Biochemist: The target is a DUF3850 domain-containing protein from an Acidobacteriota bacterium.

Target sequence: MQDFQRYLKKSTAAVVAVQLDLDFEGFAYEKWGGTQRCKKGDWVLCNEGDTYTVDGAVFERTYHRVGKGLYVKTAAVWARVADESGTIRTIEGSTDYAAGDYIVYNDEDRTEGYAVSRARFEEMYAPAPDED

Starting binder: MSLEELGEKIVEELEKFFNENVKDDFTEEDFEKVREFVKEKFGMNAELMFSFPRIVILHLKSEDGVIEVSIVFRKEYKDGKPYWEVEGFLIRER

Computed backbone of the complex, before any changes:
């Protein structure tokens, strides 16, 4: 079982984003080979013509505003490749993952985790340099 | 004209267009009008990236693909009257 390593998002360019501060139950959509769910208070991001959502609390902790409707993800994540399938806790319960996926946490203490397919994660993230 | 000034001009014109032509929640018919407007006014092709009753995200691309603009619109209310406001935009040259 390998240890979690620190990763940074490859692009530091801003994205446009908006909070779904609307009175609604939520919705689901298909992306990255699976069903994604969104609820009141979550954020919709548009990055180079690609649209997706991020949990509201996660977004507020991992992005900072650099202009009107403009945000940059600057927080590191801690991730490892899963050796076998399993389940991790999410803000809304649990999320299943397959062997080969990345298990990702938004903080070193692993309080807020999720799974990302290997291809998707490696497209978005690179190992961070060691900090002395 | 700088890239940022071009983006500001596009956004200003589109915000005005939304407020003059989108009377309520955004519909597919409204998008068709927006697409025609963007093409005629700026020579760009519009794609609807996200649509929810009060939130619209558009992605615009020039014919040659060099210029791209992402724009977020939100319907707001002032004194109980609805209006559309650009929440943010990002323009890039590829």
């Amino acid at each position: 079982m390998q240890d979690f390593q620190r990763y940074l998002k490859k692009s530091t360019a801003a994205v446009v984003a908006v909070q779904l501060d609307l009175d609604f139950e939520g919705f689901a959509y298909e992306k990255w080979g699976g069903t994604q769910r969104c609820k009141k208070g979550d954020w919709v991001l548009c990055n180079e013509g690609d649209t997706y959502t991020v949990d509201g609390a996660v977004f507020e902790r991992t992005y900072h505003r650099v202009g009107k409707g403009l945000y940059v993800k600057t927080a590191a994540v801690w991730a490892r490749v899963a050796d076998e399938s399993g389940t991790i806790r999410t803000i809304e319960g649990s999320t299943d993952y397959a062997a080969g996926d990345y298990i990702v946490y938004n903080d070193e203490d692993r309080t807020e985790g999720y799974a990302v397919s290997r291809a998707r994660f490696e497209e978005m993230y690179a190992p961070a340099p060691d900090e002395d | 004209m700088s890239l940022e000034e071009l983006g500001e001009k596009i956004v200003e014109e589109l915000e005005k267009f939304f407020n003059e032509n989108v009377k309520d929640d955004f519909t597919e018919e409204d998008f068709e009008k927006v697409r025609e407007f963007v093409k005629e006014k700026f020579g760009m092709n519009a794609e609807l990236m996200f649509s929810f009753p009060r939130i619209v995200i558009l992605h615009l691309k020039s014919e040659d693909g060099v210029i791209e603009v992402s724009i977020v619109f939100r319907k707001e209310y002032k004194d109980g009257k609805p209006y559309w406001e650009v929440e943010g935009f990002l323009i890039r040259e590829r």

Structural biologist: All structures and binding changes here are computational predictions, not observations.

Biochemist: The first step mutates the binder with R54→P/E68→T. Loop residue R54 rests against target L22, while E68 has no steady partner. Would that help or hurt predicted binding?

Structural biologist: Help, making this the best design so far. P54 stays against L22, and T68 hydrogen-bonds to target E48, as binder H59 now does to the target's G49 backbone. Removing a negative charge near E48 may contribute, though the mutations aren't tested separately.

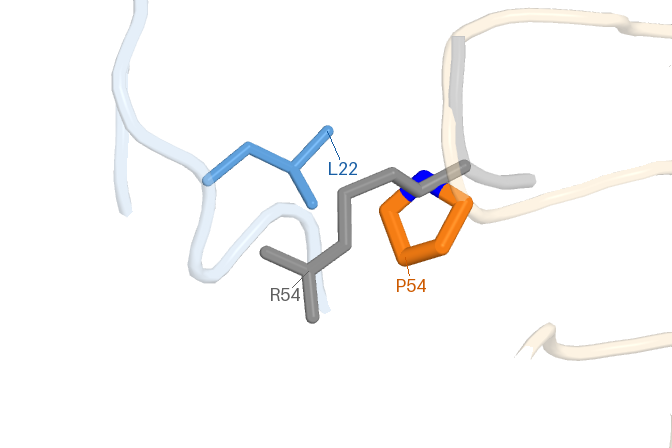
R54→P beside target L22, with the old side chain gray, the new one orange and target residues blue. Dashes in these pictures mark polar contacts in a single prediction; the text follows the consensus of the predictions, so the two can differ.

Biochemist: Binder P53 grazes target L22, and P54 lies against it. Does P53→A/P54→R reduce predicted affinity?

Structural biologist: No, it seems steady, so both prolines stay. A53 meets L22, and R54 hydrogen-bonds to the target's D21 backbone. This loop apparently tolerates different side chains.

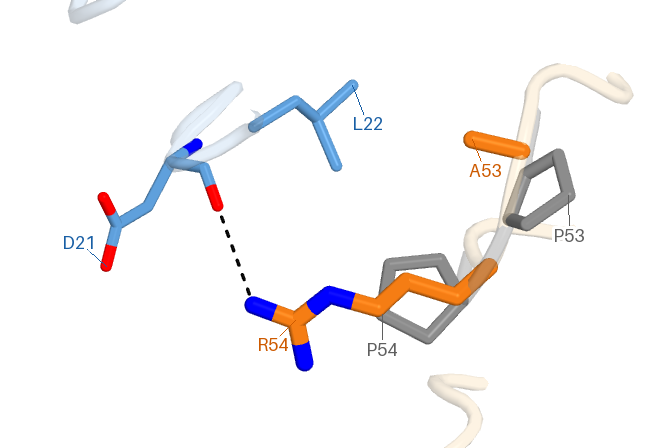
P53→A/P54→R near target D21 and L22.

Biochemist: Binder M49 touches target G49 and T51, and S70 touches target V16. Tighter or looser in the model after M49→L/S70→D?

Structural biologist: Neither, really, and neither mutation is kept. L49 contacts target C46 and G49. D70 reaches target V16, C46 and E48 and hydrogen-bonds to the E48 and G49 backbone. The new bonds bring no net gain in this pairing.

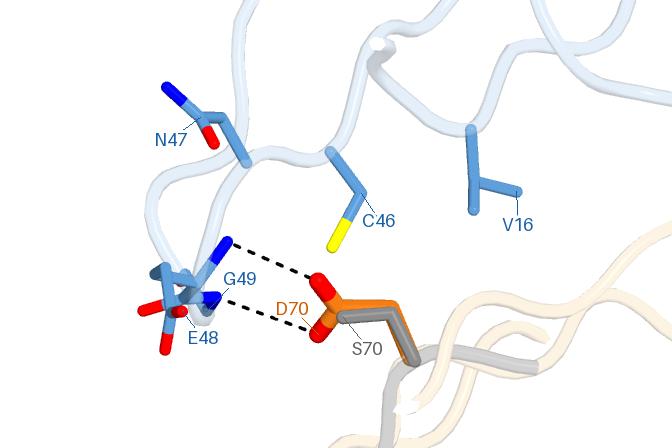
S70→D among target V16, C46, E48 and G49.

Biochemist: In the binder's first strand, F50 sits against target L20, F27 and V44, and F52 against L22 and F24. Is predicted binding gained or reduced with F50→W/F52→K?

Structural biologist: Reduced. W50 keeps those partners and adds target T53, but K52 touches only F27, and binder I55 loses L22. A charge probably suits this greasy patch poorly, and tryptophan may be too bulky.

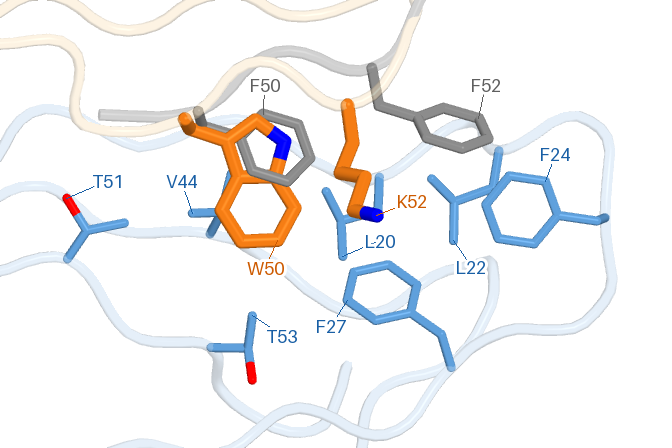
F50→W/F52→K beside target L20, L22, F24, F27 and V44.

Biochemist: Binder R92 forms a salt bridge with target E48 and hydrogen-bonds to the A14 backbone. With F50 still on its hydrophobic patch, does F50→L/R92→H make a better or worse predicted binder?

Structural biologist: A far worse one. The model cannot place it reliably, so there are no new contacts to read. Leucine is smaller than phenylalanine, and histidine lacks arginine's reach and dependable charge; either could matter.

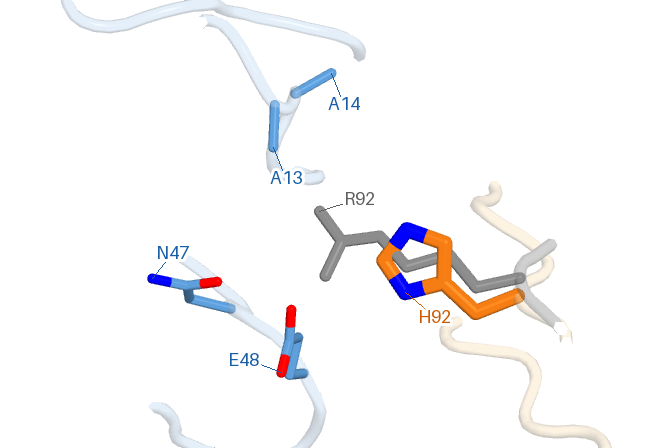
R92→H near target A14, N47 and E48.

Biochemist: F50→M/V72→A changes that phenylalanine and the valine touching target V16 and V18. Is it expected to at least match the best design so far?

Structural biologist: No, it falls short. M50 keeps target F27 and V44 but loses L20, and A72 hardly reaches either valine. A flexible chain may fill the patch less well than a ring, though both mutations give up contact.

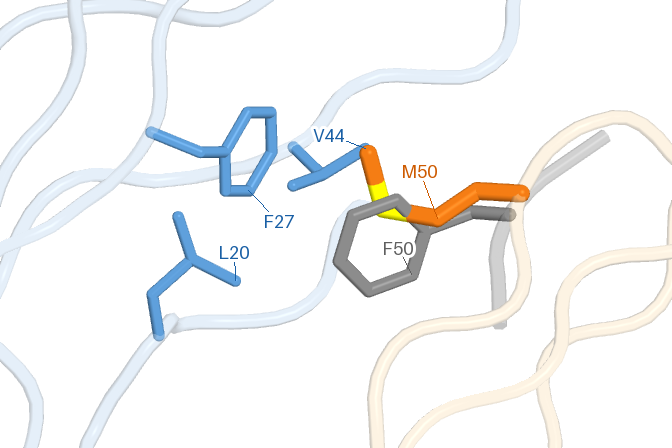
F50→M beside target L20, F27 and V44.

Biochemist: Binder G88 only skims target V16, K68 and G69, while F50 covers L20, F27 and V44. Would F50→K/G88→Q help or hurt the modelled interaction?

Structural biologist: Hurt, badly, with no trustworthy arrangement of the complex. Lysine would bring a charge among hydrophobic residues, and glutamine might crowd the space glycine leaves.

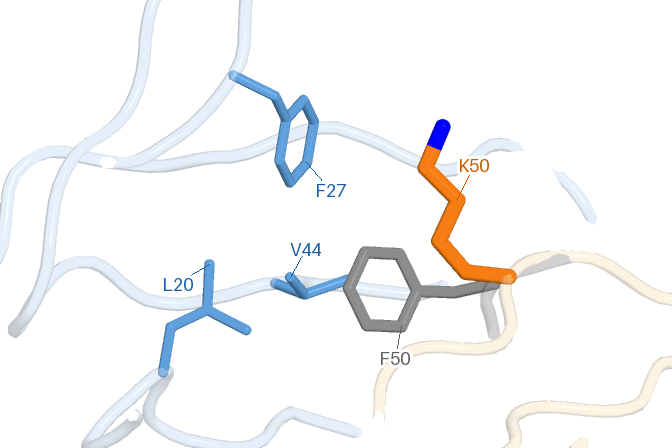
F50→K laid onto the earlier design's pose, beside target L20, F27 and V44.

Biochemist: In the binder's third strand, S70 touches target V16, and V72 touches V16 and V18. Does S70→D/V72→A reduce predicted affinity?

Structural biologist: No, it seems to increase, and this becomes the best design so far. D70 again hydrogen-bonds to the target's E48 and G49 backbone, while A72 makes little contact. Binder R74 and R92 gain hydrogen bonds to the target's Q19 backbone and N47, respectively. Perhaps alanine lets the strand settle around aspartate's bonds. Neither mutation brought a gain with its earlier partner, so the credit belongs to the pair.

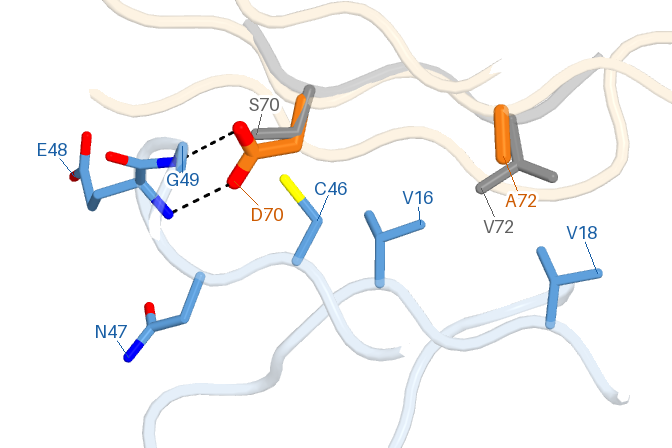
S70→D/V72→A beside target V16, V18, C46, E48 and G49.

Biochemist: So binder D70 holds the target's E48–G49 backbone, and R92 engages A14, N47 and E48. Tighter or looser predicted binding after D70→Y/R92→Q?

Structural biologist: Looser. Y70 retains the backbone bonds, but Q92 finds no lasting partner, and binder H59 loses its bond to target G49. Neutral glutamine cannot replace the salt bridge, which plausibly explains part of the drop.

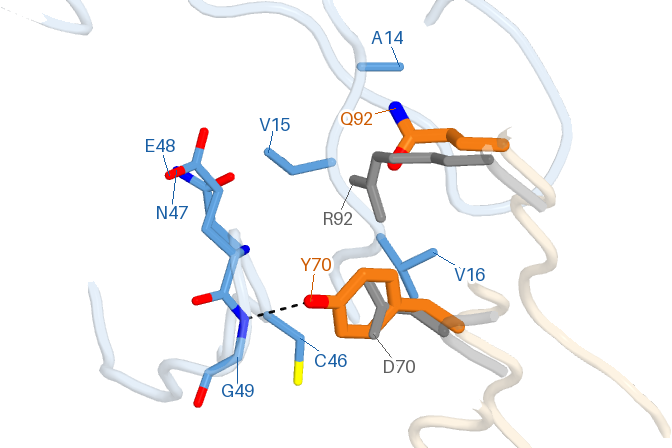
D70→Y/R92→Q near target A14, N47, E48 and G49.

Biochemist: Binder A72 scarcely meets target V16 and V18, and F50 lies on L20, F27 and V44. Is modelled binding gained or reduced with F50→W/A72→F?

Structural biologist: Reduced. F72 touches a broad surface, including target V16, V18, V44 and C46. But W50 trades target L20 for T51 and T53, and binder E87 loses its backbone bond to target G69. The larger rings may wedge the chains apart.

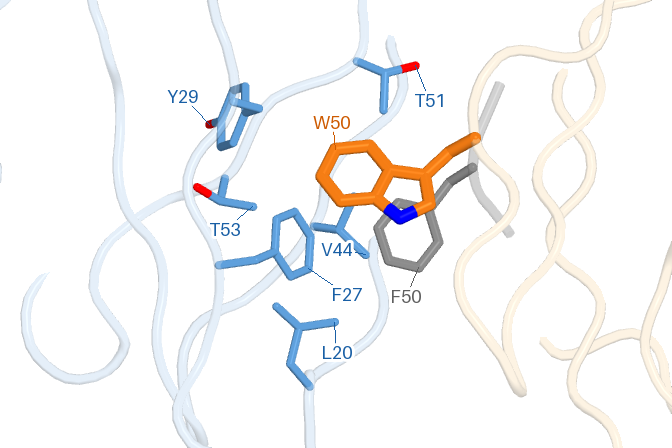
F50→W beside target L20, F27, V44, T51 and T53.

Biochemist: D70→E/E85→I lengthens the acid bonded to the target's E48–G49 backbone and replaces the one paired with target K68. A better or worse binder, by prediction?

Structural biologist: Much worse. E70 keeps the backbone bonds but loses target V16, I85 has no stable contact, and binder F52 and I55 leave target L22. The lost salt bridge and the longer acid could both unsettle the fit.

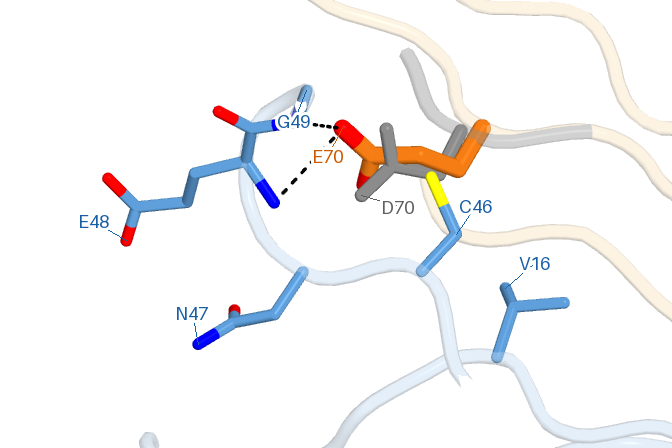
D70→E near target V16, C46, E48 and G49.

Biochemist: In the binder's second strand, I55 contacts target V18 and L22, and I57 contacts V44 and C46. Does I55→V/I57→V at least equal the best design so far in the model?

Structural biologist: No, it falls below. V55 exchanges target L22 for L20, and V57 keeps its partners. Each valine is a carbon shorter, so the hydrophobic packing is probably less snug.

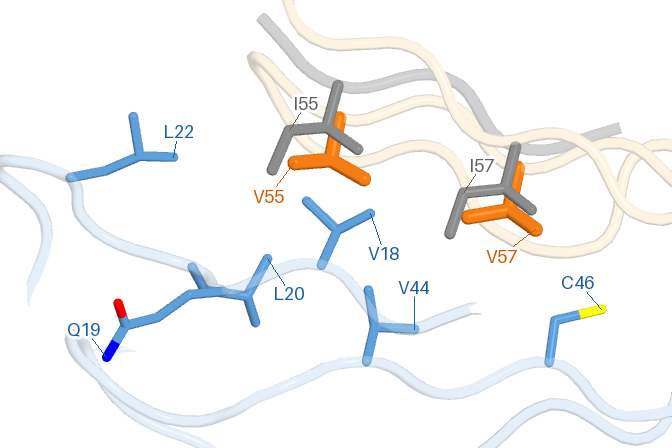
I55→V/I57→V beside target V18, L20, L22, V44 and C46.

Biochemist: Binder T68 hydrogen-bonds to target E48, and F50 occupies the L20, F27 and V44 patch. Would F50→H/T68→L help or hurt predicted binding?

Structural biologist: Hurt. H50 loses target L20, and L68 touches E48 but has no hydroxyl to offer. A polar ring on a greasy patch and a greasy chain beside an acid both look mismatched.

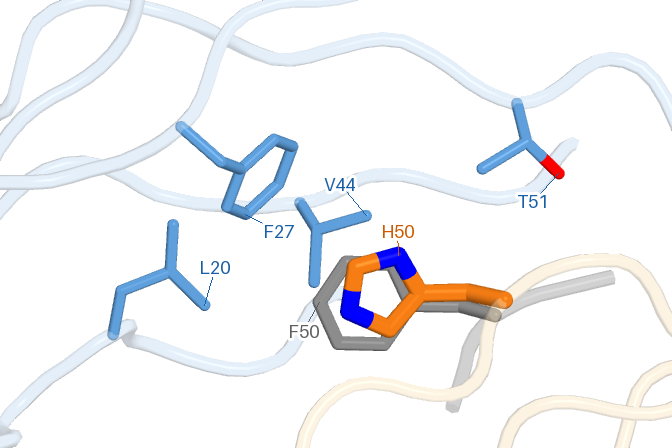
F50→H beside target L20, F27 and V44.

Biochemist: Binder R74 hydrogen-bonds to the target's Q19 backbone, and L90 touches target A14 and L70. Does R74→T/L90→M lower the expected affinity?

Structural biologist: No, it seems steady, and the design stays as it is. T74 merely brushes target V18, while M90 keeps L70. The Q19 bond looks dispensable, and methionine seems an adequate hydrophobic substitute.

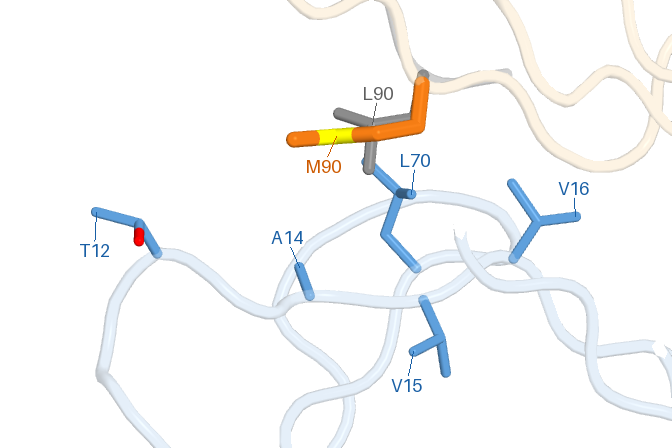
L90→M near target A14 and L70.

Biochemist: F50→V/I55→D alters the binder residues covering target L20, F27 and V44, and V18 and L22. Tighter or looser in the prediction?

Structural biologist: Looser. Both new side chains make only glancing contact, and binder F52 and P54 lose target F24 and L22, respectively. Valine is probably too small, and aspartate too polar, for this surface.

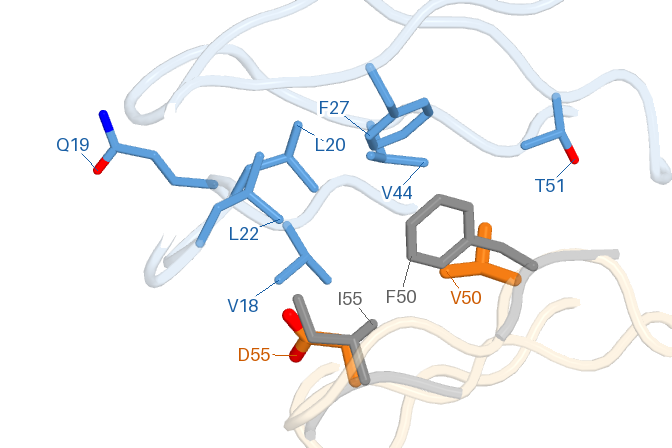
F50→V/I55→D near target V18, L20, L22, F27 and V44.

Biochemist: Binder I55 meets target V18 and L22, and D70 bonds to the E48–G49 backbone. Is predicted binding gained or reduced with I55→M/D70→F?

Structural biologist: Sharply reduced. M55 keeps its partners, but F70 touches target V16 and C46 without the backbone bonds, and binder M49 loses C46 and G49. A bulky nonpolar ring may disrupt that corner, though methionine could share the blame.

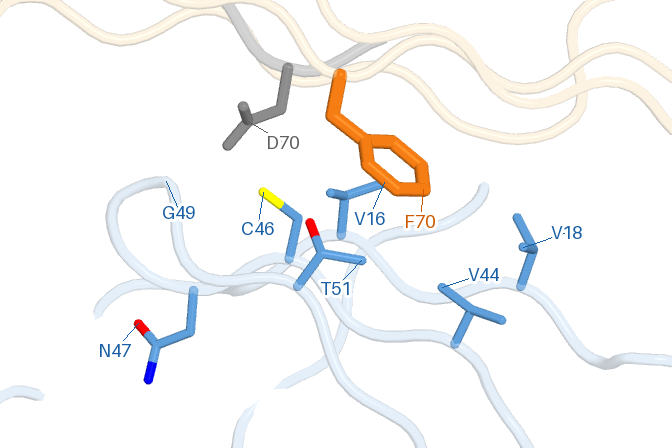
D70→F near target V16, C46 and G49.

Biochemist: Binder F52 lies against target L22 and F24, and P53 grazes L22. Does F52→L/P53→V give a better or worse modelled binder?

Structural biologist: Neither; it stays comparable and isn't carried forward. L52 keeps both partners and adds target F27, while V53 remains marginal. Position 52 seems to need hydrophobicity more than a ring.

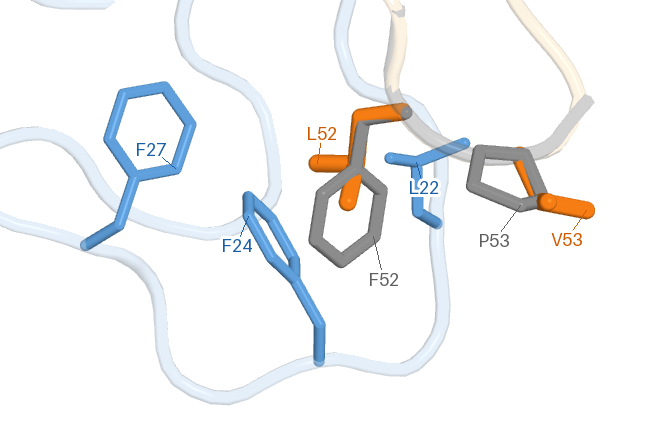
F52→L/P53→V beside target L22, F24 and F27.

Biochemist: Binder D70 bonds to the target's E48–G49 backbone, and R92 pairs with E48's charge. Is D70→A/R92→E predicted to be at least as good as the best design so far?

Structural biologist: No, it falls short. A70 loses the backbone bonds, E92 only skims target A13, and binder H59 and T68 let go of E48. Glutamate probably repels the acid that arginine attracts.

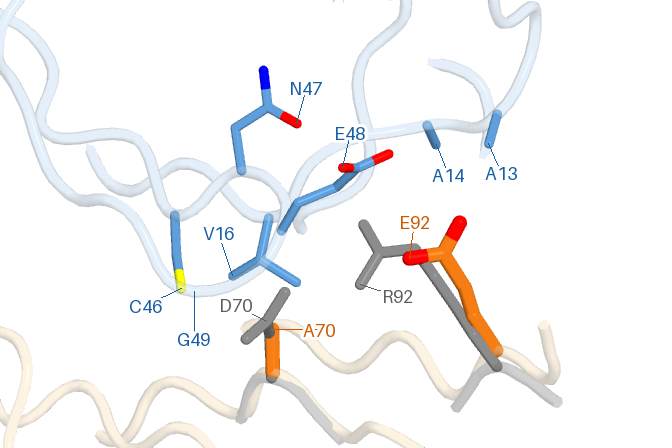
D70→A/R92→E near target A13, A14, E48 and G49.

Biochemist: Which design is best overall, and what does this target want?

Structural biologist: The one carrying R54→P/E68→T/S70→D/V72→A, predicted to bind far better than the start.

Final sequence: MSLEELGEKIVEELEKFFNENVKDDFTEEDFEKVREFVKEKFGMNAELMFSFPPIVILHLKSEDGVITVDIAFRKEYKDGKPYWEVEGFLIRER

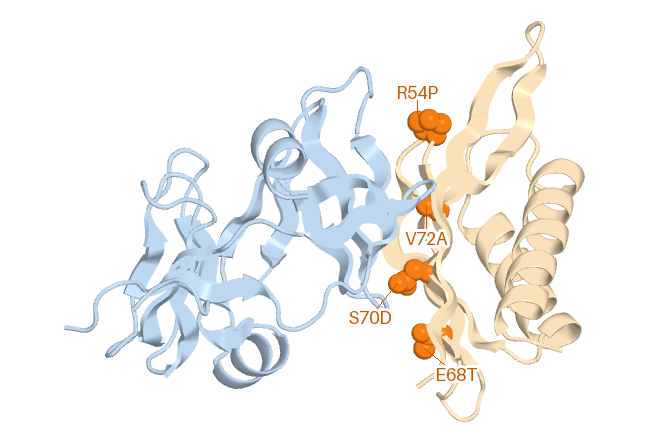
The whole final complex, with the target pale blue, the binder pale orange and side chains that differ from the start as orange spheres.

Structural biologist: The predictions favor a binder sheet that covers the target's hydrophobic face, with polar contacts around it. Phenylalanine suits binder position 50, against target L20, F27 and V44; every replacement fares worse, though always alongside another mutation. Position 52 accepts phenylalanine or leucine, isoleucines suit 55 and 57, and leucine or methionine serves at 90.

Around target E48 and G49, they favor binder H59, T68, D70 paired with a small A72, and a long, positive R92. Binder E85 pairs with target K68, beside backbone bonds from V86 and E87 to target K68 and G69. Binder positions 53, 54 and 74 look more forgiving.

The models argue against charges on the hydrophobic face, shortening both isoleucines, bulky rings at binder positions 70 and 72, and giving up the salt bridges, even when a replacement touches more of the target.